The binder covers a surface of the Miro domain of Schizosaccharomyces pombe Mitochondrial Rho GTPase 1 where largely hydrophobic strands lie between helices and loops bearing charged side chains.

Target sequence: RNVFLCFVVGSKSCGKTALLSSFINNNTNRLTPNTVVNSVEFQSTQRYLVLSEIGETDLDILAEPKSLEACDILCLLYDSSNPNSFSFIANLLNLYPDLQKIPCVFAATKADLDRQQQRYPVQPDEFTKQLGLPSPTHISTAAIWNTSKEFFIQLAESAQY

Starting minibinder, 90 residues: SEDQELSDDDFNSDSDDFEGDDDDRDYWLLFRLLFLQAKNLKEFISLFIKLLKVLKVSADRIRRLIGMMFKKNPEIKSKVLKRVEKEVLN

Here is the predicted structure of the unmutated complex.
């Protein structure tokens, strides 16, 4: 496999756009305001990862069979500092059960801020455990955090499996 | 000319045409998504060229993929190939 498509999903202001911007060095890698592409080193070869941000006005894409067929990995983001942000992605998975057929990675953004208890009946660590998935990866795009390159490699590795 | 609207039927959706090569299928699925989201041929060509410049796909594969993607619409195939030959393969 040479190219992987990842849908980046999360509530407004959870950091979707910042994550895409942190993946690229300049605008030549930006296909649209919502879609970027760059290489990742994977198994000693360069592969390409396409990140497509799915905004709250575009959620119908998540119900379209042709769009989901193209999607190799879901990146499900919540803001670790916003107690209302996890319920958004948890509720989406319940509303669109076909998403659970796609490999996914949960990530908690804004790891440089204070972590908040999420207003959802099940906390994120337990939610991912119930799905048989790794706990959410904590990431930040702040300059003092080293999360961006390793996280993008994680996305590419997860898409393969 | 390139302002023309796109119909879903203008893009080859027959997955059997792409099943013999896993890389061709991956490219086909991605390019189909771009085609379905583009509002006209001009926008599709612009996005397609930007993507091809990043992906480092061989010239022979690009020509083959364009031929397969638009085999049912020779006029769109010709327009896309002309632009790609000029801006990517040349």
């Amino acid at each position: 496999r040479n190219v992987f498509l990842c849908f980046v999903v999360g509530s407004k202001s959870c950091g979707k756009t910042a994550l895409l911007s942190s993946f690229i060095n300049n605008n030549t890698n930006r296909l649209t305001p919502n879609t970027v592409v760059n290489s990742v080193e994977f198994q000693s070869t360069q592969r390409y990862l396409v990140l497509s941000e799915i905004g709250e006005t575009d959620l119908d894409i998540l119900a379209e069979p042709k769009s989901l067929e193209a999607c190799d990995i879901l990146c499900l983001l919540y803001d670790s500092s916003n107690p209302n942000s996890f319920s958004f992605i948890a509720n989406l998975l319940n509303l669109y059960p076909d998403l659970q057929k796609i490999p996914c990675v949960f990530a908690a953004t804004k790891a440089d801020l204070d972590r908040q208890q999420q207003r959802y009946p099940v906390q994120p660590d337990e939610f991912t455990k119930q799905l048989g998935l790794p706990s959410p990866t904590h990431i930040s795009t702040a300059a003092i955090w080293n999360t961006s390159k390793e996280f993008f490699i994680q996305l590419a590795e997860s898409a393969q499996y | 000319s390139e302002d023309q609207e796109l119909s879903d039927d203008d893009f080859n959706s027959d997955s059997d045409d792409f099943e013999g090569d896993d890389d061709d299928r991956d490219y086909w699925l991605l390019f189909r998504l771009l085609f379905l989201q583009a509002k006209n041929l001009k926008e599709f060509i612009s996005l397609f060229i930007k993507l091809l410049k990043v992906l480092k796909v061989s010239a022979d594969r690009i020509r083959r993929l364009i031929g397969m993607m638009f085999k049912k619409n020779p006029e769109i195939k010709s327009k896309v190939l002309k632009r790609v030959e000029k801006e990517v393969l040349n």

All structures and binding changes here come from a computational model, not from measurement.

At the start, binder helix 1 stretches from target R1 to target K66, E69 and A70, while helix 2 lies against target L31, V37 and Y48. Every substitution is made in the binder, on the best design so far, called the baseline.

Problem: What is the expected binding outcome of L51->A?

Solution: Probably slightly improved binding, and this becomes the baseline. In helix 2, leucine touches target L31 and V37; alanine keeps only L31, which binder V54 now also reaches. A smaller side chain may let the helix settle more comfortably.

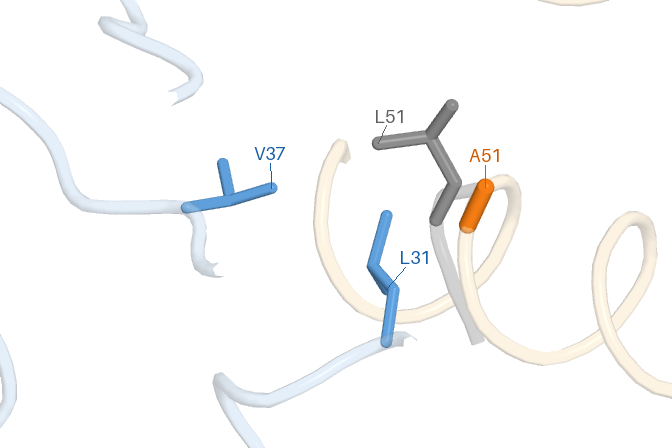
L51->A beside target L31 and V37, with the old side chain gray, the new one orange and target residues blue. Each close-up shows one of several predicted models, with close polar atoms joined by dashes; the description keeps to bonds found in a majority of the models.

Problem: What is the expected affinity change for the A59->P design?

Solution: None to speak of, so the baseline stays. Neither residue at this helix 3 position makes a lasting contact with the target.

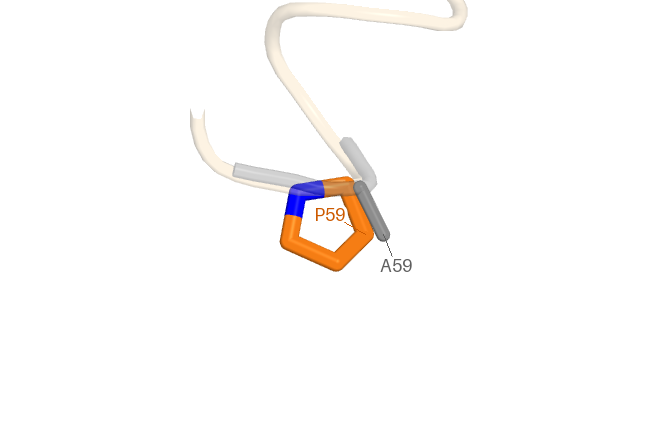
A59->P, with no target residue near enough to draw.

Problem: How does R25->K compare with the baseline in predicted affinity?

Solution: It matches closely and is not kept. Lysine gives up arginine's salt bridge from helix 1 to target E69. That bridge may be dispensable, or offset by new contacts elsewhere with target N2 and K66.

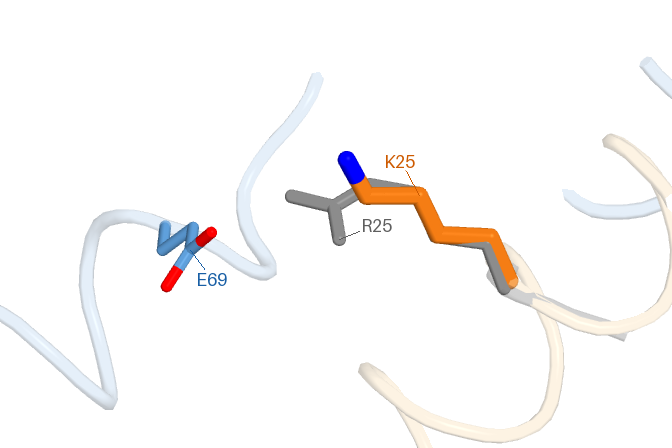
R25->K beside target E69.

Problem: Is L36->Q likely to gain or lose affinity?

Solution: It is likely to lose affinity, so leucine stays. In helix 1, leucine only grazes target K66 and S67, and glutamine grazes S67 alone. Such light contacts explain little, although binder L33 also loses target S67, suggesting that the polar side chain unsettles nearby packing.

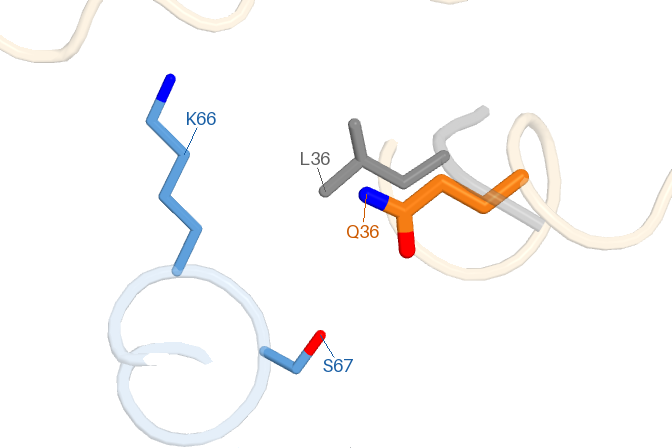
L36->Q beside target K66 and S67.

Problem: Can R32->Y out-bind the baseline in the model?

Solution: No, it ties, and arginine stays. Both residues rest against target K66 from helix 1. Tyrosine trades the salt bridge with target E69 for a hydrogen bond to target E64, apparently an even exchange.

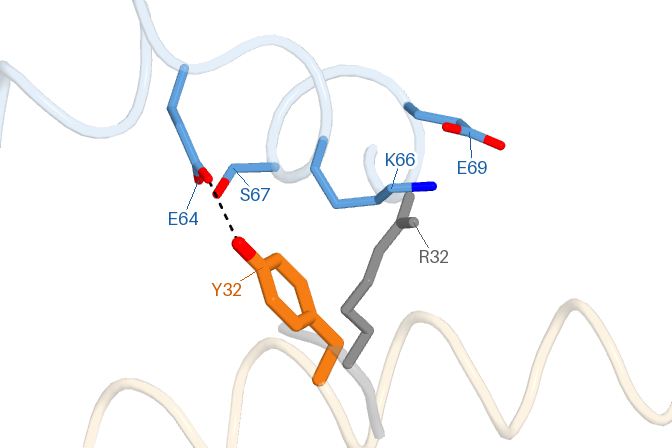
R32->Y beside target E64, K66, S67 and E69.

Problem: Would D26->E be expected to bind more weakly than the baseline, or more strongly?

Solution: Slightly more strongly, most likely, and it joins A51 in the baseline. Glutamate keeps the salt bridge from helix 1 to target R1, adding packing and hydrogen bonds to the backbone at target N2 and V3. Its extra methylene plausibly brings the carboxylate within reach of that segment.

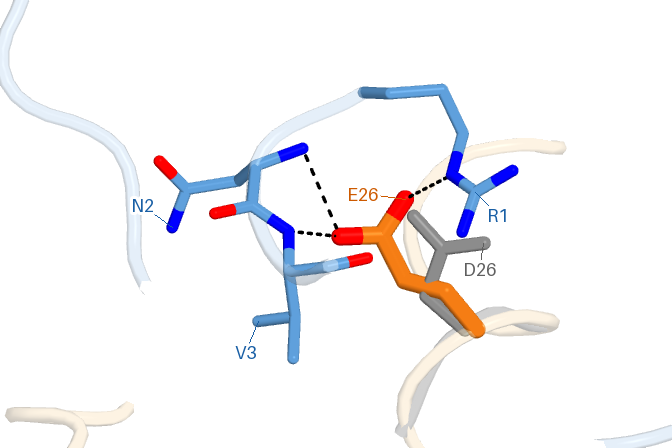
D26->E beside target R1, N2 and V3.

Problem: What binding outcome should we expect from L55->Y?

Solution: Probably greatly diminished binding, so leucine stays. From helix 2, leucine nestles against target V3 and Y48; with tyrosine, the model cannot place the binder reliably. The large ring may not fit this hydrophobic patch.

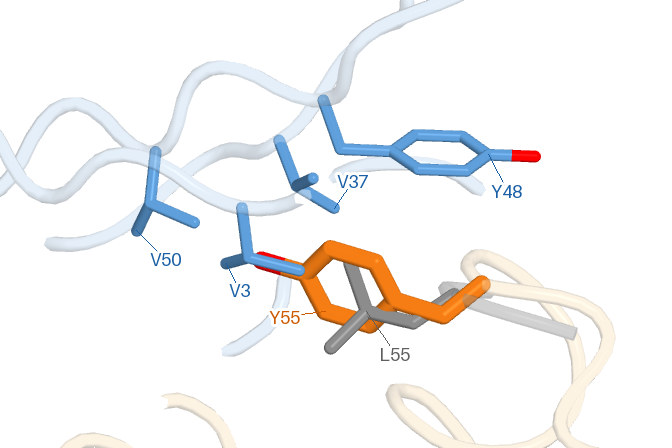
L55->Y with target V3, V37, Y48 and V50.

Problem: What affinity change is expected for E26->S?

Solution: Essentially none, and glutamate stays. Serine hydrogen-bonds to target R1 but gives up the salt bridge and backbone bonds. Binder D23 now touches target R1 and bonds to the backbone of target N2, which may compensate.

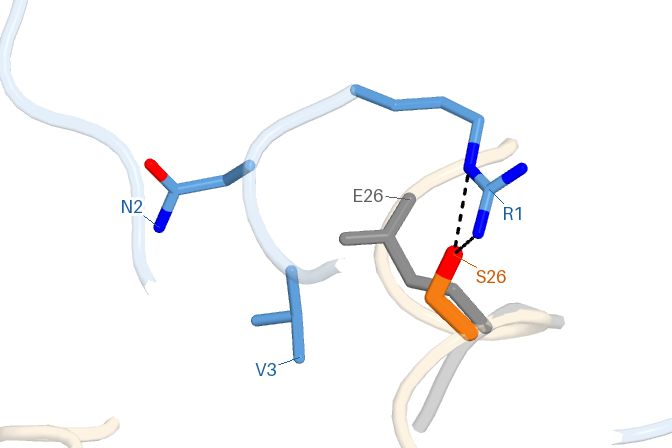
E26->S beside target R1, N2 and V3.

Problem: How does the predicted affinity of K50->Y compare with the baseline's?

Solution: It falls short, so lysine stays. In helix 2, lysine touches target L31 and hydrogen-bonds to the backbone of target R30. Tyrosine keeps L31, leans on target T28 and bonds instead to the backbone of target N27 and T28. These contacts do not explain the decline.

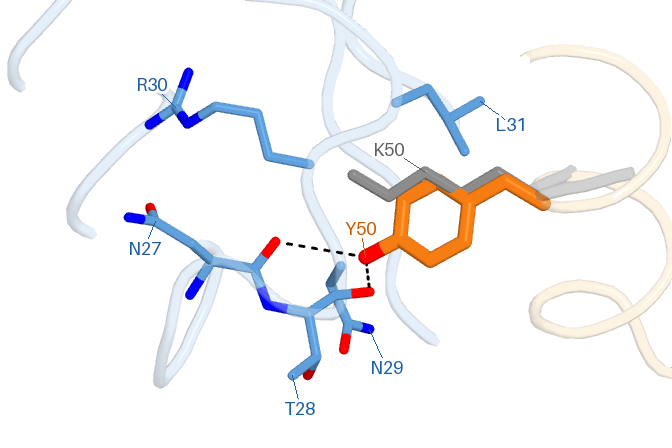
K50->Y beside target N27, T28, R30 and L31.

Problem: Is S13->L likely to gain affinity or lose it?

Solution: Likely neither; predicted affinity holds, and serine stays. Both residues touch target K66 from a binder loop, so extra hydrophobic bulk seems to offer little here.

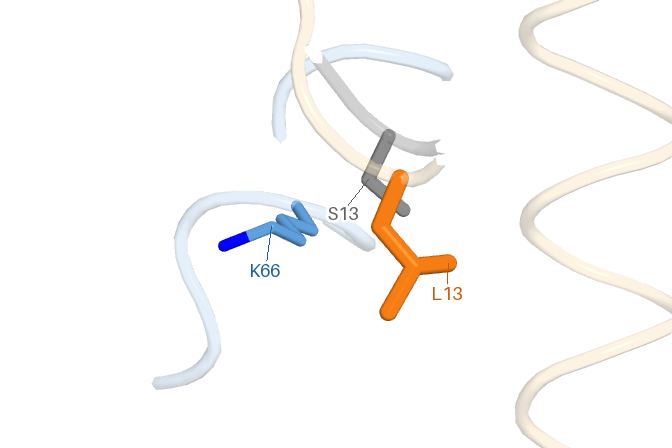
S13->L beside target K66.

Problem: Can the L29->N + L55->M design out-bind the baseline in the model?

Solution: No, it falls slightly short, and neither substitution is kept. In helix 1, asparagine retains target A70 but loses target E69, as do the salt bridges from binder R25 and R32. Methionine preserves packing with target V3 and Y48, adds target V37 and bonds through its backbone to Y48. Either substitution could account for the small decline.

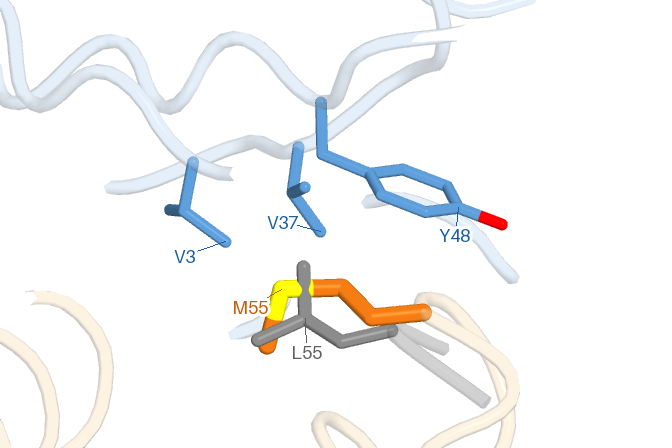
L55->M beside target V3, V37 and Y48.

Problem: Would L55->S be predicted to bind more weakly or more strongly?

Solution: Far more weakly, most likely, so leucine stays. Its packing against target V3 and Y48 gives way to a complex the model cannot confidently arrange. Considering tyrosine and methionine too, we can infer a preference for a medium-sized hydrophobic side chain.

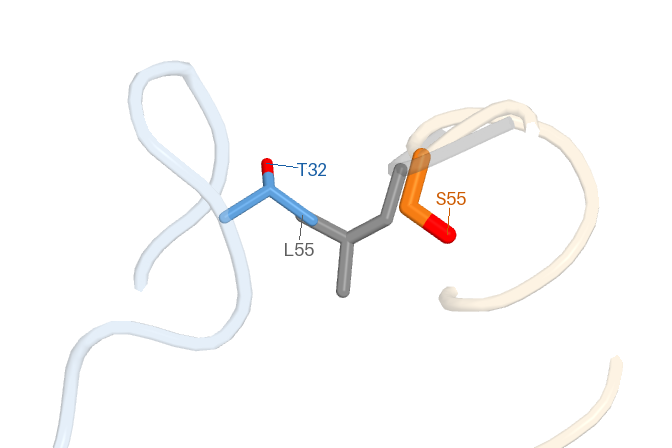
L55->S with target T32, the baseline binder overlaid on this design's pose.

Problem: What is the expected binding outcome of V54->S?

Solution: Probably unchanged binding, and valine stays. This helix 2 position exchanges packing against target V37 for a hydrogen bond to the backbone of target T28. Binder L55 picks up target V37, perhaps covering the loss.

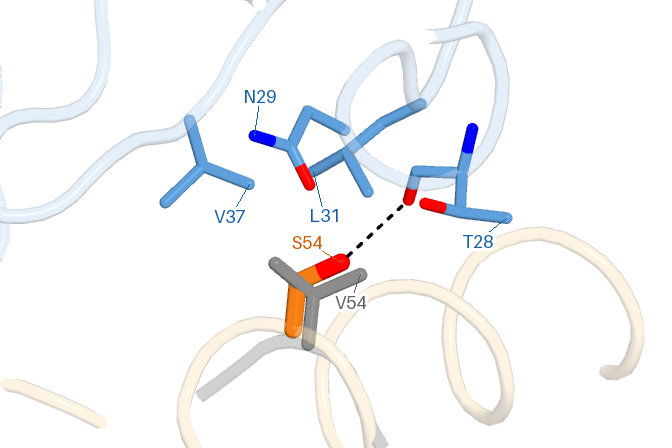
V54->S beside target T28, N29, L31 and V37.

Problem: What is the expected affinity change for E26->A + L47->Q?

Solution: An increase, and both enter the baseline. Alanine keeps only packing with target V3. In helix 2, glutamine rests against target T32, where leucine merely brushes target L31 and T32. The binder shifts, bringing its D22 and D23 against target R1, with D23 forming a salt bridge. This rearrangement may underlie the gain, but neither substitution can be credited alone.

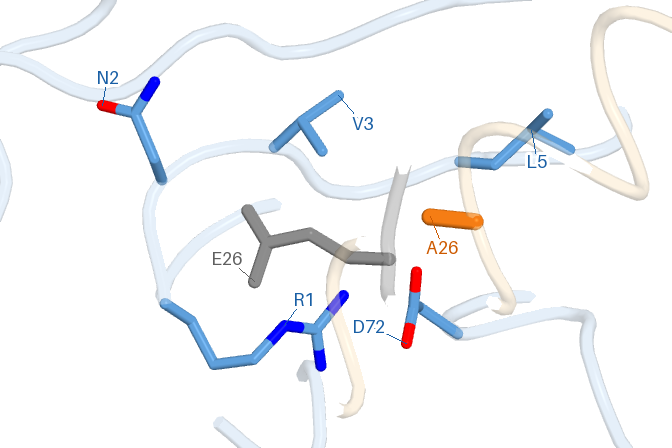
E26->A beside target R1, N2, V3, L5 and D72.

Problem: How does D23->K compare with the baseline in modelled affinity?

Solution: It falls far short, so aspartate stays. From helix 1, aspartate pairs with target R1 and hydrogen-bonds to the backbone of target N2 and V3; lysine only touches N2. The likely reason is that lysine cannot accept those bonds and brings positive charge near an arginine.

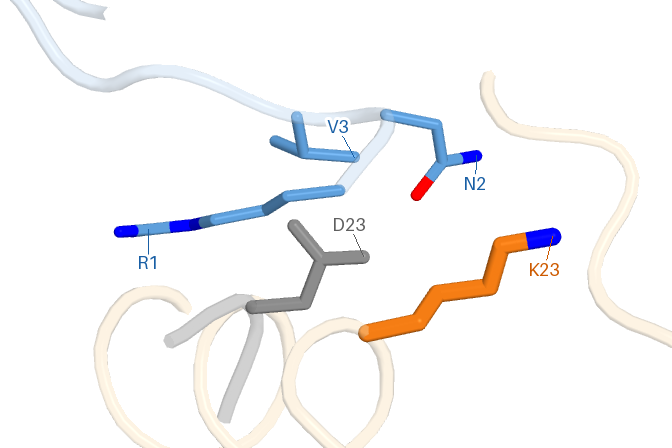
D23->K beside target R1, N2 and V3.

Problem: Is D22->I likely to gain or lose affinity?

Solution: It is predicted to lose affinity, and aspartate stays. Both residues touch target R1 from helix 1, and isoleucine also reaches target Y161. Negative charge near the arginine may be worth more than the added packing.

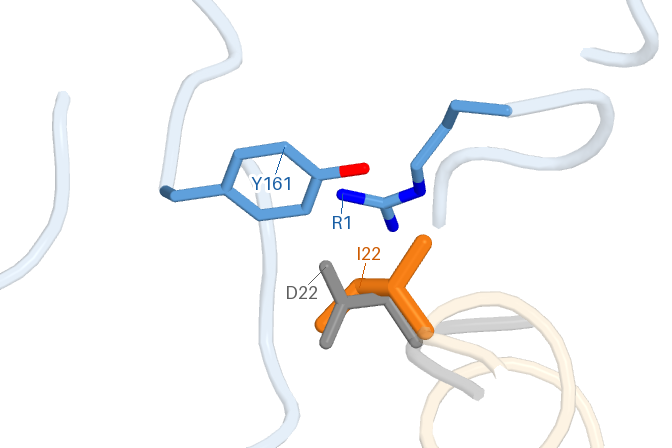
D22->I beside target R1 and Y161.

The best design overall carries D26->A + L47->Q + L51->A. It ranks far above the start in predicted binding, and its interface is modelled with confidence.

Final sequence: SEDQELSDDDFNSDSDDFEGDDDDRAYWLLFRLLFLQAKNLKEFISQFIKALKVLKVSADRIRRLIGMMFKKNPEIKSKVLKRVEKEVLN

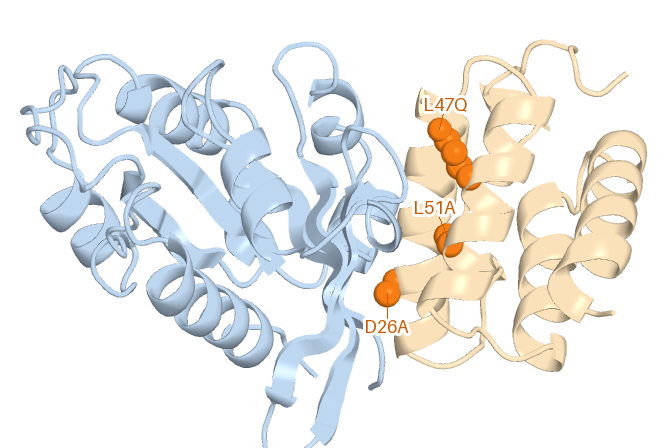
The whole final complex, with the target pale blue, the binder pale orange and side chains that differ from the start as orange spheres.

What, then, does this target want? The predictions favor an acidic side chain that pairs with target R1 and accepts hydrogen bonds from the backbone of target N2 and V3. Binder D23 fills that role in the final pose, with acidic D22 alongside and the A26 and Q47 pair in place. They also favor a medium-sized hydrophobic residue at binder position 55, against target V37 and Y48, and, slightly, a small one at 51, against target L31.

In the final model, binder W28 and L29 cover target S67 and A70, with L29 reaching target L5 and F7, although neither position is tested alone. Binder positions 13, 25, 32, 54 and 59 tolerate the substitutions tried. The predictions favor keeping binder L36 over glutamine and K50 over tyrosine, and avoiding isoleucine at 22 and, above all, lysine at 23 and tyrosine or serine at 55.